The target is a 4Fe-4S ferredoxin-type domain-containing protein from Clostridia, and the sequence used here may be just one domain of it. The binding site is made mostly of loops, together with a short helix and the edge of a strand.

Target sequence: MKIEIDSQWCKGCALCVRACKKGVLTIGGERSRGGYLMPFAKNPGACIGCRMCERSCPDVCISVSRE

The starting design is a helical minibinder of 79 residues: SSDEDIIAANPELLKKFNKHAKELDKVVKGGAKTIDDVKDPFTAINLKVMKEIKDPDETIAMKRALKKKAEKLVAEANS

Predicted complex (target, then binder):
Amino acid sequence: MKIEIDSQWCKGCALCVRACKKGVLTIGGERSRGGYLMPFAKNPGACIGCRMCERSCPDVCISVSRE
Amino acid sequence: SSDEDIIAANPELLKKFNKHAKELDKVVKGGAKTIDDVKDPFTAINLKVMKEIKDPDETIAMKRALKKKAEKLVAEANS
């Protein structure tokens, strides 16, 4: 699975991290345009493609796609 | 199919998209010229979308289509 984070729109709310039941995401890494720490995929191999992170993001900053 | 195909196939989704897209258009016509200017209105719209649409695939498609619309409107305002 390919996981992309949009640094222009992300506000660092971490709802996607809380929504991920497989521990794929964590807060850290780079800051967004607004200065917020963004989520990143610490364990991308654990992703099952459930899209809960995409459903939960109010700013549409996370995208999960098949490679 | 694309996000737009999901919306176009469902008259209720299309109605909701057009309503929210008009709101985005008003924000840009009201002077919002950058992504930063539309971020908060866009978030507010998506919170409404997440309350009014229960199907996860439809919710995701709607939010993504509205984001594309917002980006297009901002780009057009600056061209």

The site offers nonpolar surface at Trp9, Pro58 and Val60, among charged residues that include Asp6, Lys11, Arg33, Arg51, Glu54, Arg55 and Asp59. The binder meets it with helices 3 and 4. Each trial makes one mutation in the template, meaning the best design so far. All structures and binding outcomes here are predictions, with no measurements behind them.

## Trial 1: K63D

With K63D, in helix 4, the design is expected to be a much weaker binder. Binder Lys63 hydrogen bonds to the backbone of target Glu54, Arg55 and Cys57 and rests against Val60. The aspartate variant cannot be placed reliably on the target. Its negative charge is probably unwelcome beside backbone carbonyl oxygens and the acidic Glu54. The starting design remains the template.

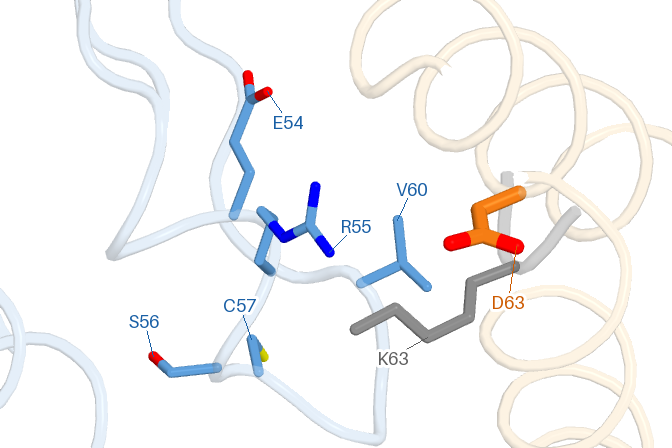
K63D beside target Glu54, Arg55, Cys57 and Val60, with the old side chain gray, the new one orange and target residues blue. Here and below, any dashes link polar atoms that lie close in one sampled model; the description keeps to bonds found in a majority of the models.

## Trial 2: D36L

D36L, in helix 3, is expected to give a weaker binder and is not kept. Binder Asp36 forms a salt bridge with target Arg33, whereas leucine finds no lasting partner. The mutation appears to give up a useful charge pair for nothing in return.

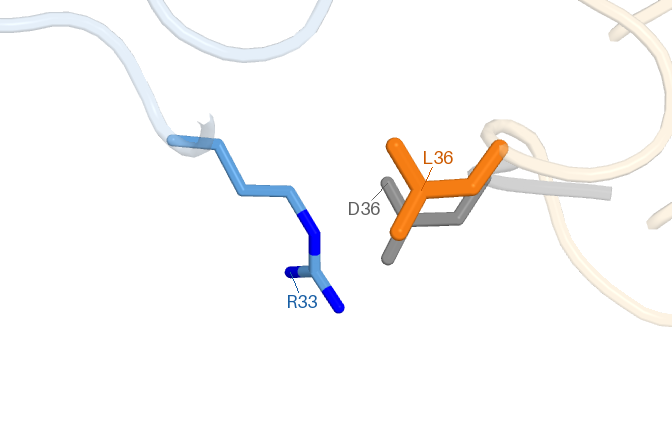
D36L next to target Arg33.

## Trial 3: R64K

Predicted binding is about the same after R64K, in helix 4. Both side chains form a salt bridge with target Glu54 while sitting near the like charge of target Arg51. Lysine trades arginine's contact with target Val60 for a hydrogen bond to Ser63. Either positive residue seems to serve, and the template keeps arginine.

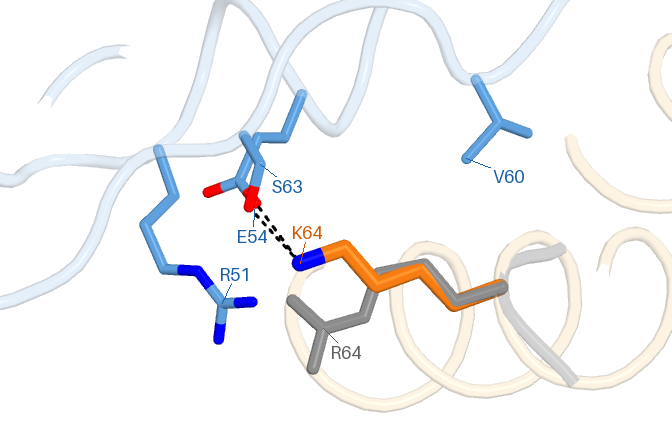
R64K among target Arg51, Glu54, Val60 and Ser63.

## Trial 4: K63M

The K63M variant is expected to be a stronger binder and becomes the template. Methionine gives up lysine's backbone hydrogen bonds and lies against target Arg55. Helix 3 gains contacts too, with binder Leu47 meeting target Pro58 and binder Met50 meeting target Cys57.

Burying a charge means stripping away its water, a cost that hydrogen bonds do not always repay. That may be why neutral methionine does better here than either lysine or aspartate.

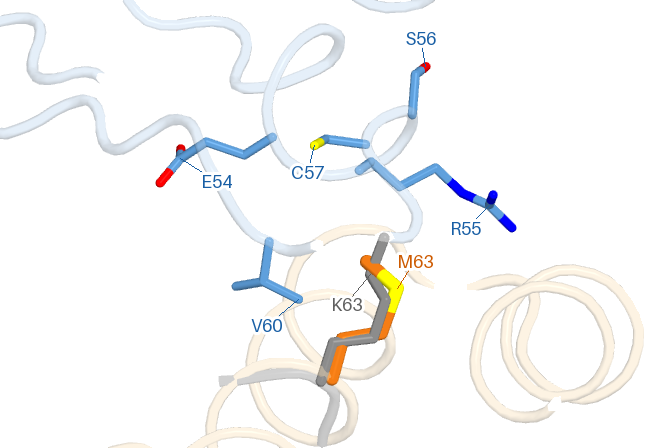
K63M with target Glu54, Arg55, Cys57 and Val60.

## Trial 5: M50D

A much weaker binder is expected from M50D, in helix 3, so methionine stays. Binder Met50 lies across the target stretch from Arg55 to Pro58 and makes a backbone hydrogen bond to Arg55. Modelling finds no convincing arrangement for the variant. A short, charged side chain is presumably a poor cover for this surface.

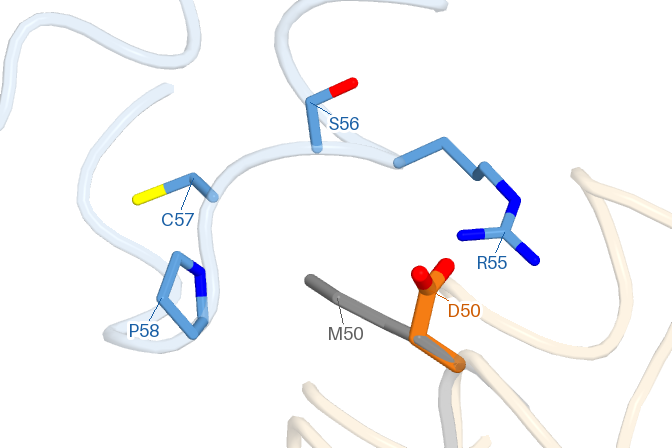
M50D laid onto the earlier design's pose, beside target Arg55, Ser56, Cys57 and Pro58.

## Trial 6: D40S

D40S, in helix 3, leaves expected binding essentially unchanged. Binder Asp40 forms a salt bridge with target Lys11, which serine only grazes. This pair seems to contribute less than the one at binder Asp36, so salt bridges should not be assumed equal. The template retains Asp40.

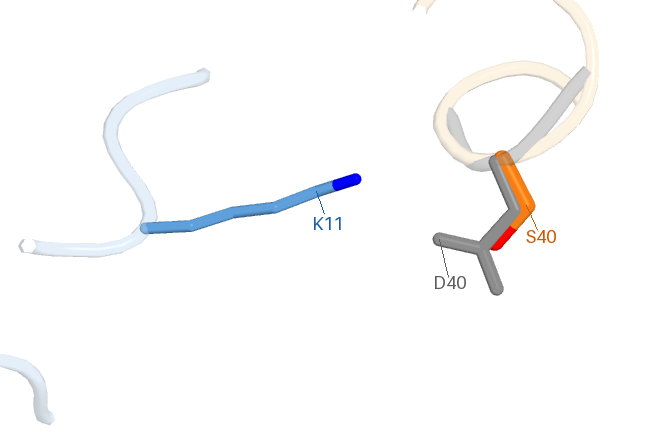
D40S next to target Lys11.

## Trial 7: F42W

F42W, in helix 3, is expected to make a much weaker binder and is dropped. Tryptophan touches the same target residues as phenylalanine: Trp9, Asp59 and Val60. Elsewhere, binder Met50 loses its packing against target Arg55 and Cys57, while binder Met63 reaches target Val60. The larger ring may disturb the fit, although these shifts alone do not explain so large a drop.

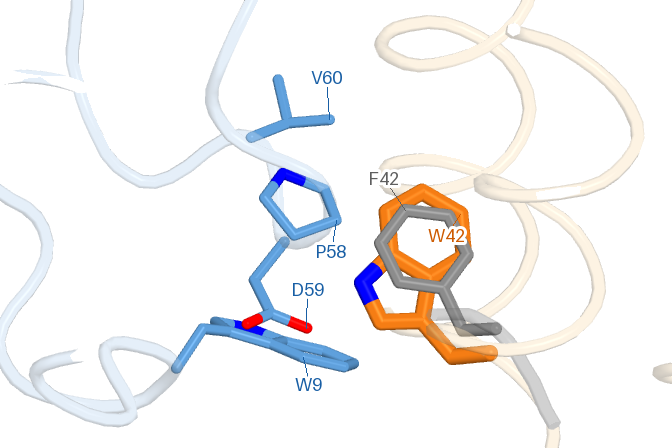
F42W with target Trp9, Pro58, Asp59 and Val60.

## Trial 8: R64L

The design carrying R64L is expected to be a weaker binder. Leucine touches target Val60 and removes the like-charge pairing with Arg51, but it loses the salt bridge to Glu54. Since lysine preserves both that bridge and the predicted binding, the charge pair probably matters more than a nonpolar contact. Binder Arg64 stays.

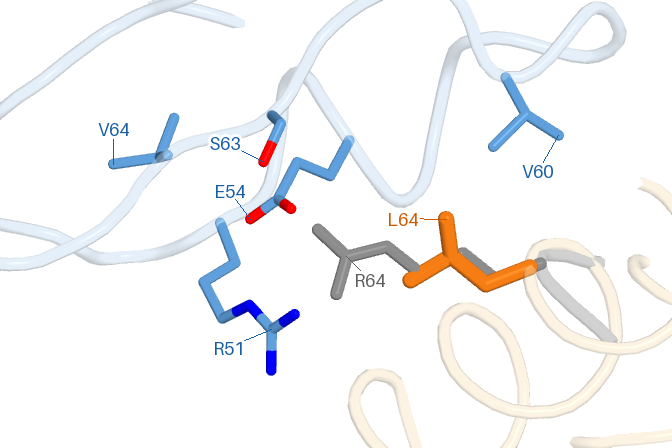
R64L among target Arg51, Glu54, Val60 and Ser63.

## Trial 9: P56K

P56K, in helix 4, is expected to yield a stronger binder and joins K63M in the template. Binder Pro56 only brushes target Arg55. Lysine reaches farther, lying along target Met52 and Arg55 and hydrogen bonding to the backbone of Cys50. The gain plausibly comes from using both parts of lysine, its hydrocarbon stem for packing and its amine for the hydrogen bond.

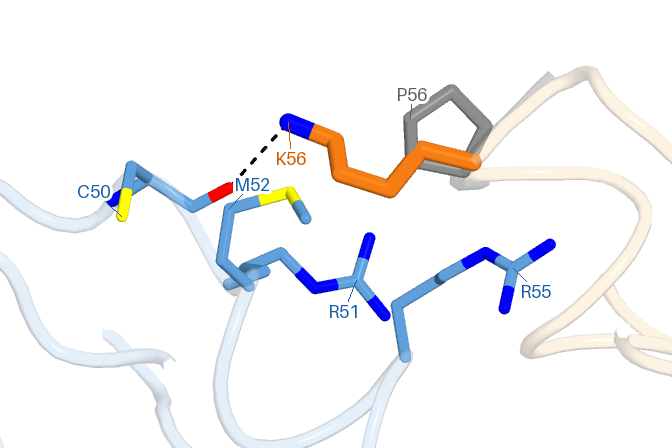
P56K beside target Cys50, Arg51, Met52 and Arg55.

## Trial 10: M50I

With M50I, the binder is expected to be about as strong as the template. Isoleucine keeps the backbone hydrogen bond to target Arg55 and the contact with Pro58, but loses methionine's packing against Arg55, Ser56 and Cys57. Covering Pro58 with a nonpolar group may be enough. The mutation is not carried forward.

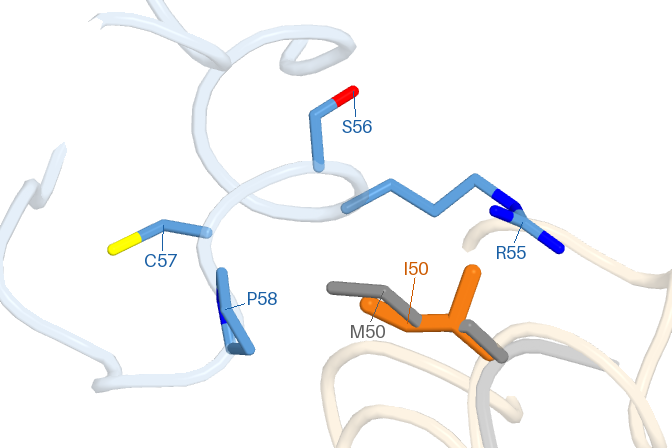
M50I with target Arg55, Ser56, Cys57 and Pro58.

## Trial 11: I53W

A weaker binder is expected from I53W, in the loop between helices 3 and 4, and isoleucine stays. Both residues hydrogen bond to target Arg55 through their backbone, so the big ring adds no contact. Binder Met50 loses touch with target Cys57, but M50I sheds that contact without penalty. The contacts leave this result unexplained.

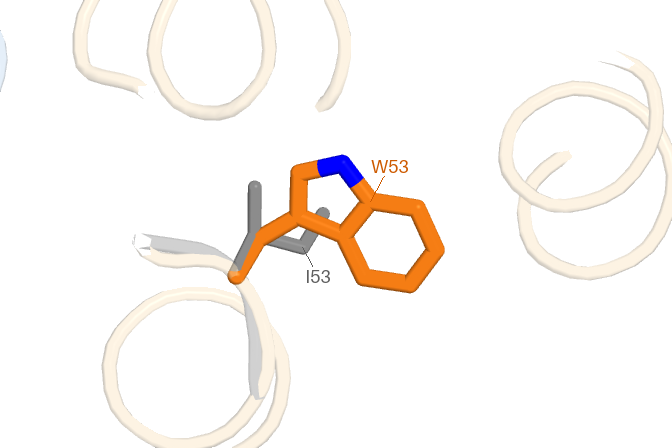
I53W, with no target residue near enough to be drawn.

## Trial 12: M50W

M50W is expected to bind about as well as the template, which keeps methionine. Tryptophan covers target Arg55, Ser56 and Pro58 and hydrogen bonds to the Arg55 backbone, though it misses Cys57. Binder Leu47 loses its contact with target Pro58, and binder Ile53 its hydrogen bond to Arg55. Position 50 seems to care more about hydrophobic character than exact shape.

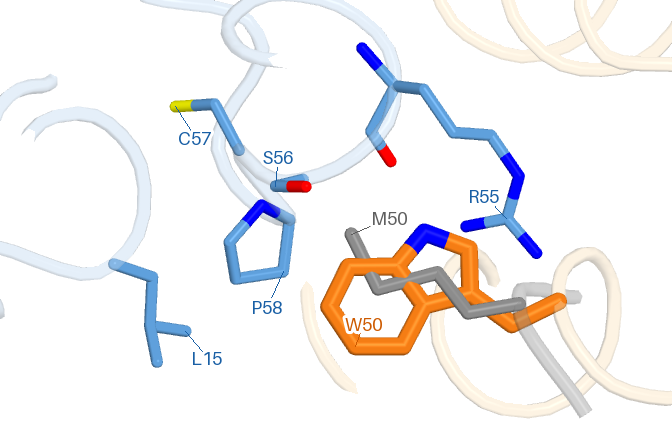
M50W near target Leu15 and the stretch from Arg55 to Pro58.

## Trial 13: K67E

After K67E, in helix 4, the design is expected to be a far weaker binder. Binder Lys67 forms a salt bridge with target Asp6, leans on Trp9 and Val60, and hydrogen bonds to the Val60 backbone. No dependable complex emerges with glutamate. Reversing the charge likely turns attraction to Asp6 into repulsion, and it also removes a hydrogen bond donor. Lysine is retained.

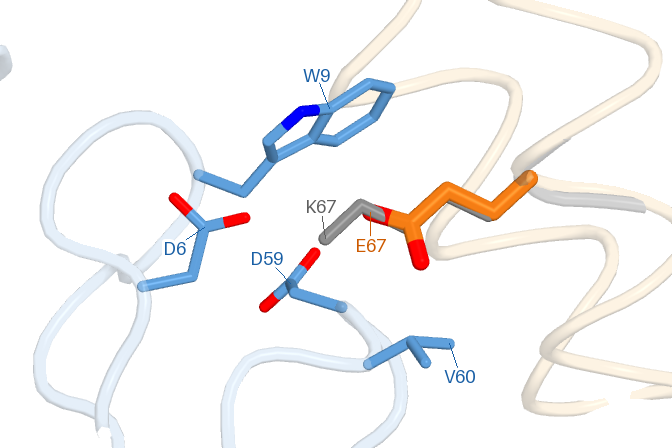
K67E laid onto the earlier design's pose, with target Asp6, Trp9, Asp59 and Val60.

## Trial 14: K39A

K39A, in helix 3, is expected to produce a stronger binder and enters the template. Binder Lys39 touches target Trp9 and hydrogen bonds to the Gln8 backbone, but sits near the positive charge of target Arg33. Alanine keeps only the Trp9 contact. Meanwhile, binder Ile35 gains a contact with target Arg33, and binder Lys67 adds a hydrogen bond to the target Asp59 backbone. Relieving the repulsion may let the surfaces settle together, outweighing the lost bond.

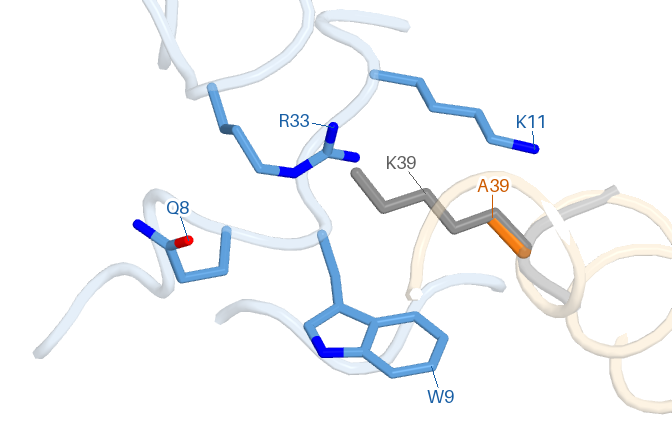
K39A among target Gln8, Trp9, Lys11 and Arg33.

## Trial 15: K54A

Expected binding holds steady with K54A, in the binder's loop between helices 3 and 4. Lysine and alanine both just skim target Arg55, so there appears to be little to gain or lose. The template is unchanged.

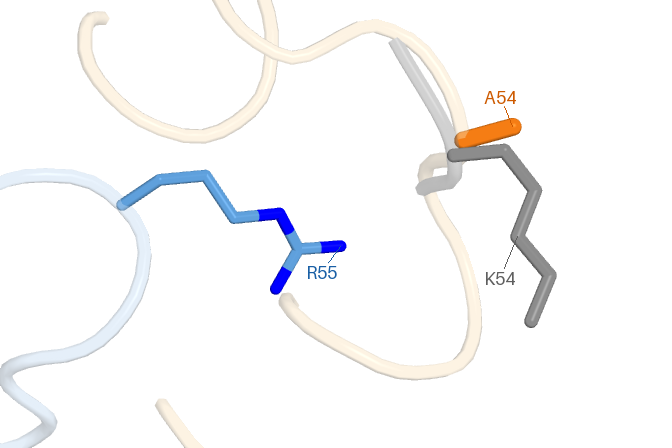
K54A near target Arg55.

## Trial 16: A39Y

The A39Y variant is expected to be a much weaker binder, and alanine stays. Binder Ala39 touches only target Trp9. Tyrosine also reaches target Lys11 and Asp59, and hydrogen bonds to Asp59 and the Trp9 backbone. These added contacts do not account for the result. The bulky ring may crowd the site, or shield charged groups from water.

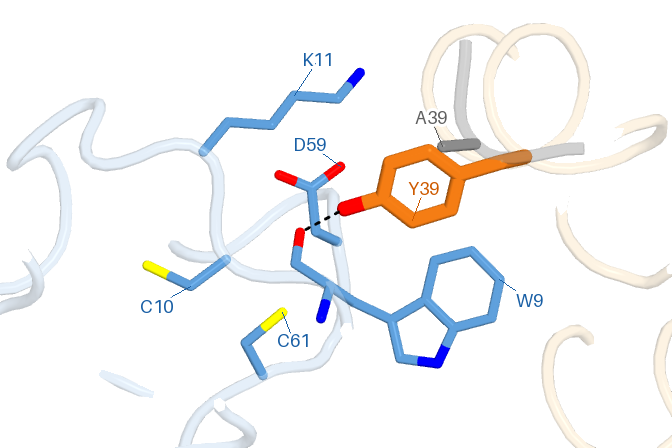
A39Y with target Trp9, Cys10, Lys11, Asp59 and Cys61.

## The final design and its interface

The best design carries K39A, P56K and K63M, and it is expected to be a much stronger binder than the starting design.

Final sequence: SSDEDIIAANPELLKKFNKHAKELDKVVKGGAKTIDDVADPFTAINLKVMKEIKDKDETIAMMRALKKKAEKLVAEANS

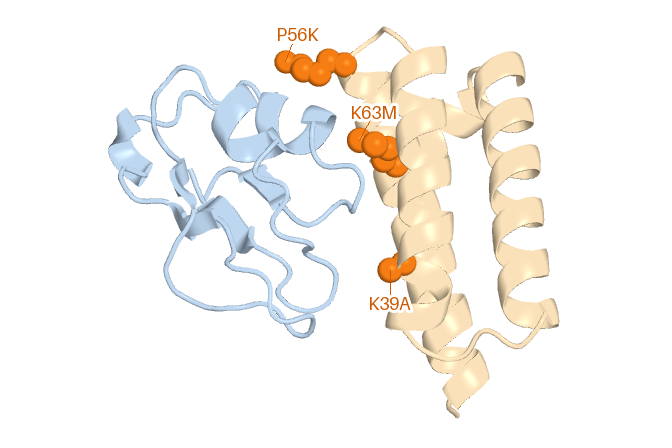
The final complex, with the target pale blue, the binder pale orange and the side chains that differ from the start as orange spheres.

The predictions favor a binder that covers target Trp9, Pro58 and Val60 with well-fitted nonpolar side chains. In the confidently modelled final interface, binder Ile35, Val38, Ala39 and Phe42 gather around Trp9. Binder Thr43, Asn46, Leu47 and Met50 cover Pro58, with Thr43 and Asn46 also supplying hydrogen bonds. Of these positions, only 39, 42 and 50 are tested. Position 39 does best with a small residue, 42 prefers phenylalanine to tryptophan, and 50 accepts several hydrophobic shapes.

Near target Arg55, the predictions favor neutral methionine at binder position 63 and a long-reaching lysine at 56. They also favor keeping three charge pairs: binder Asp36 with target Arg33, arginine or lysine at binder 64 with target Glu54, and binder Lys67 with target Asp6. Binder positions 40 and 54 can lose their charge with little predicted effect.

The changes to avoid in the binder are acidic residues at 50, 63 or 67, leucine in place of the charges at 36 or 64, lysine or tyrosine at 39, and tryptophan at 42 or 53. For predicted binding to this target, suitable size and charge are a better guide than the number of contacts.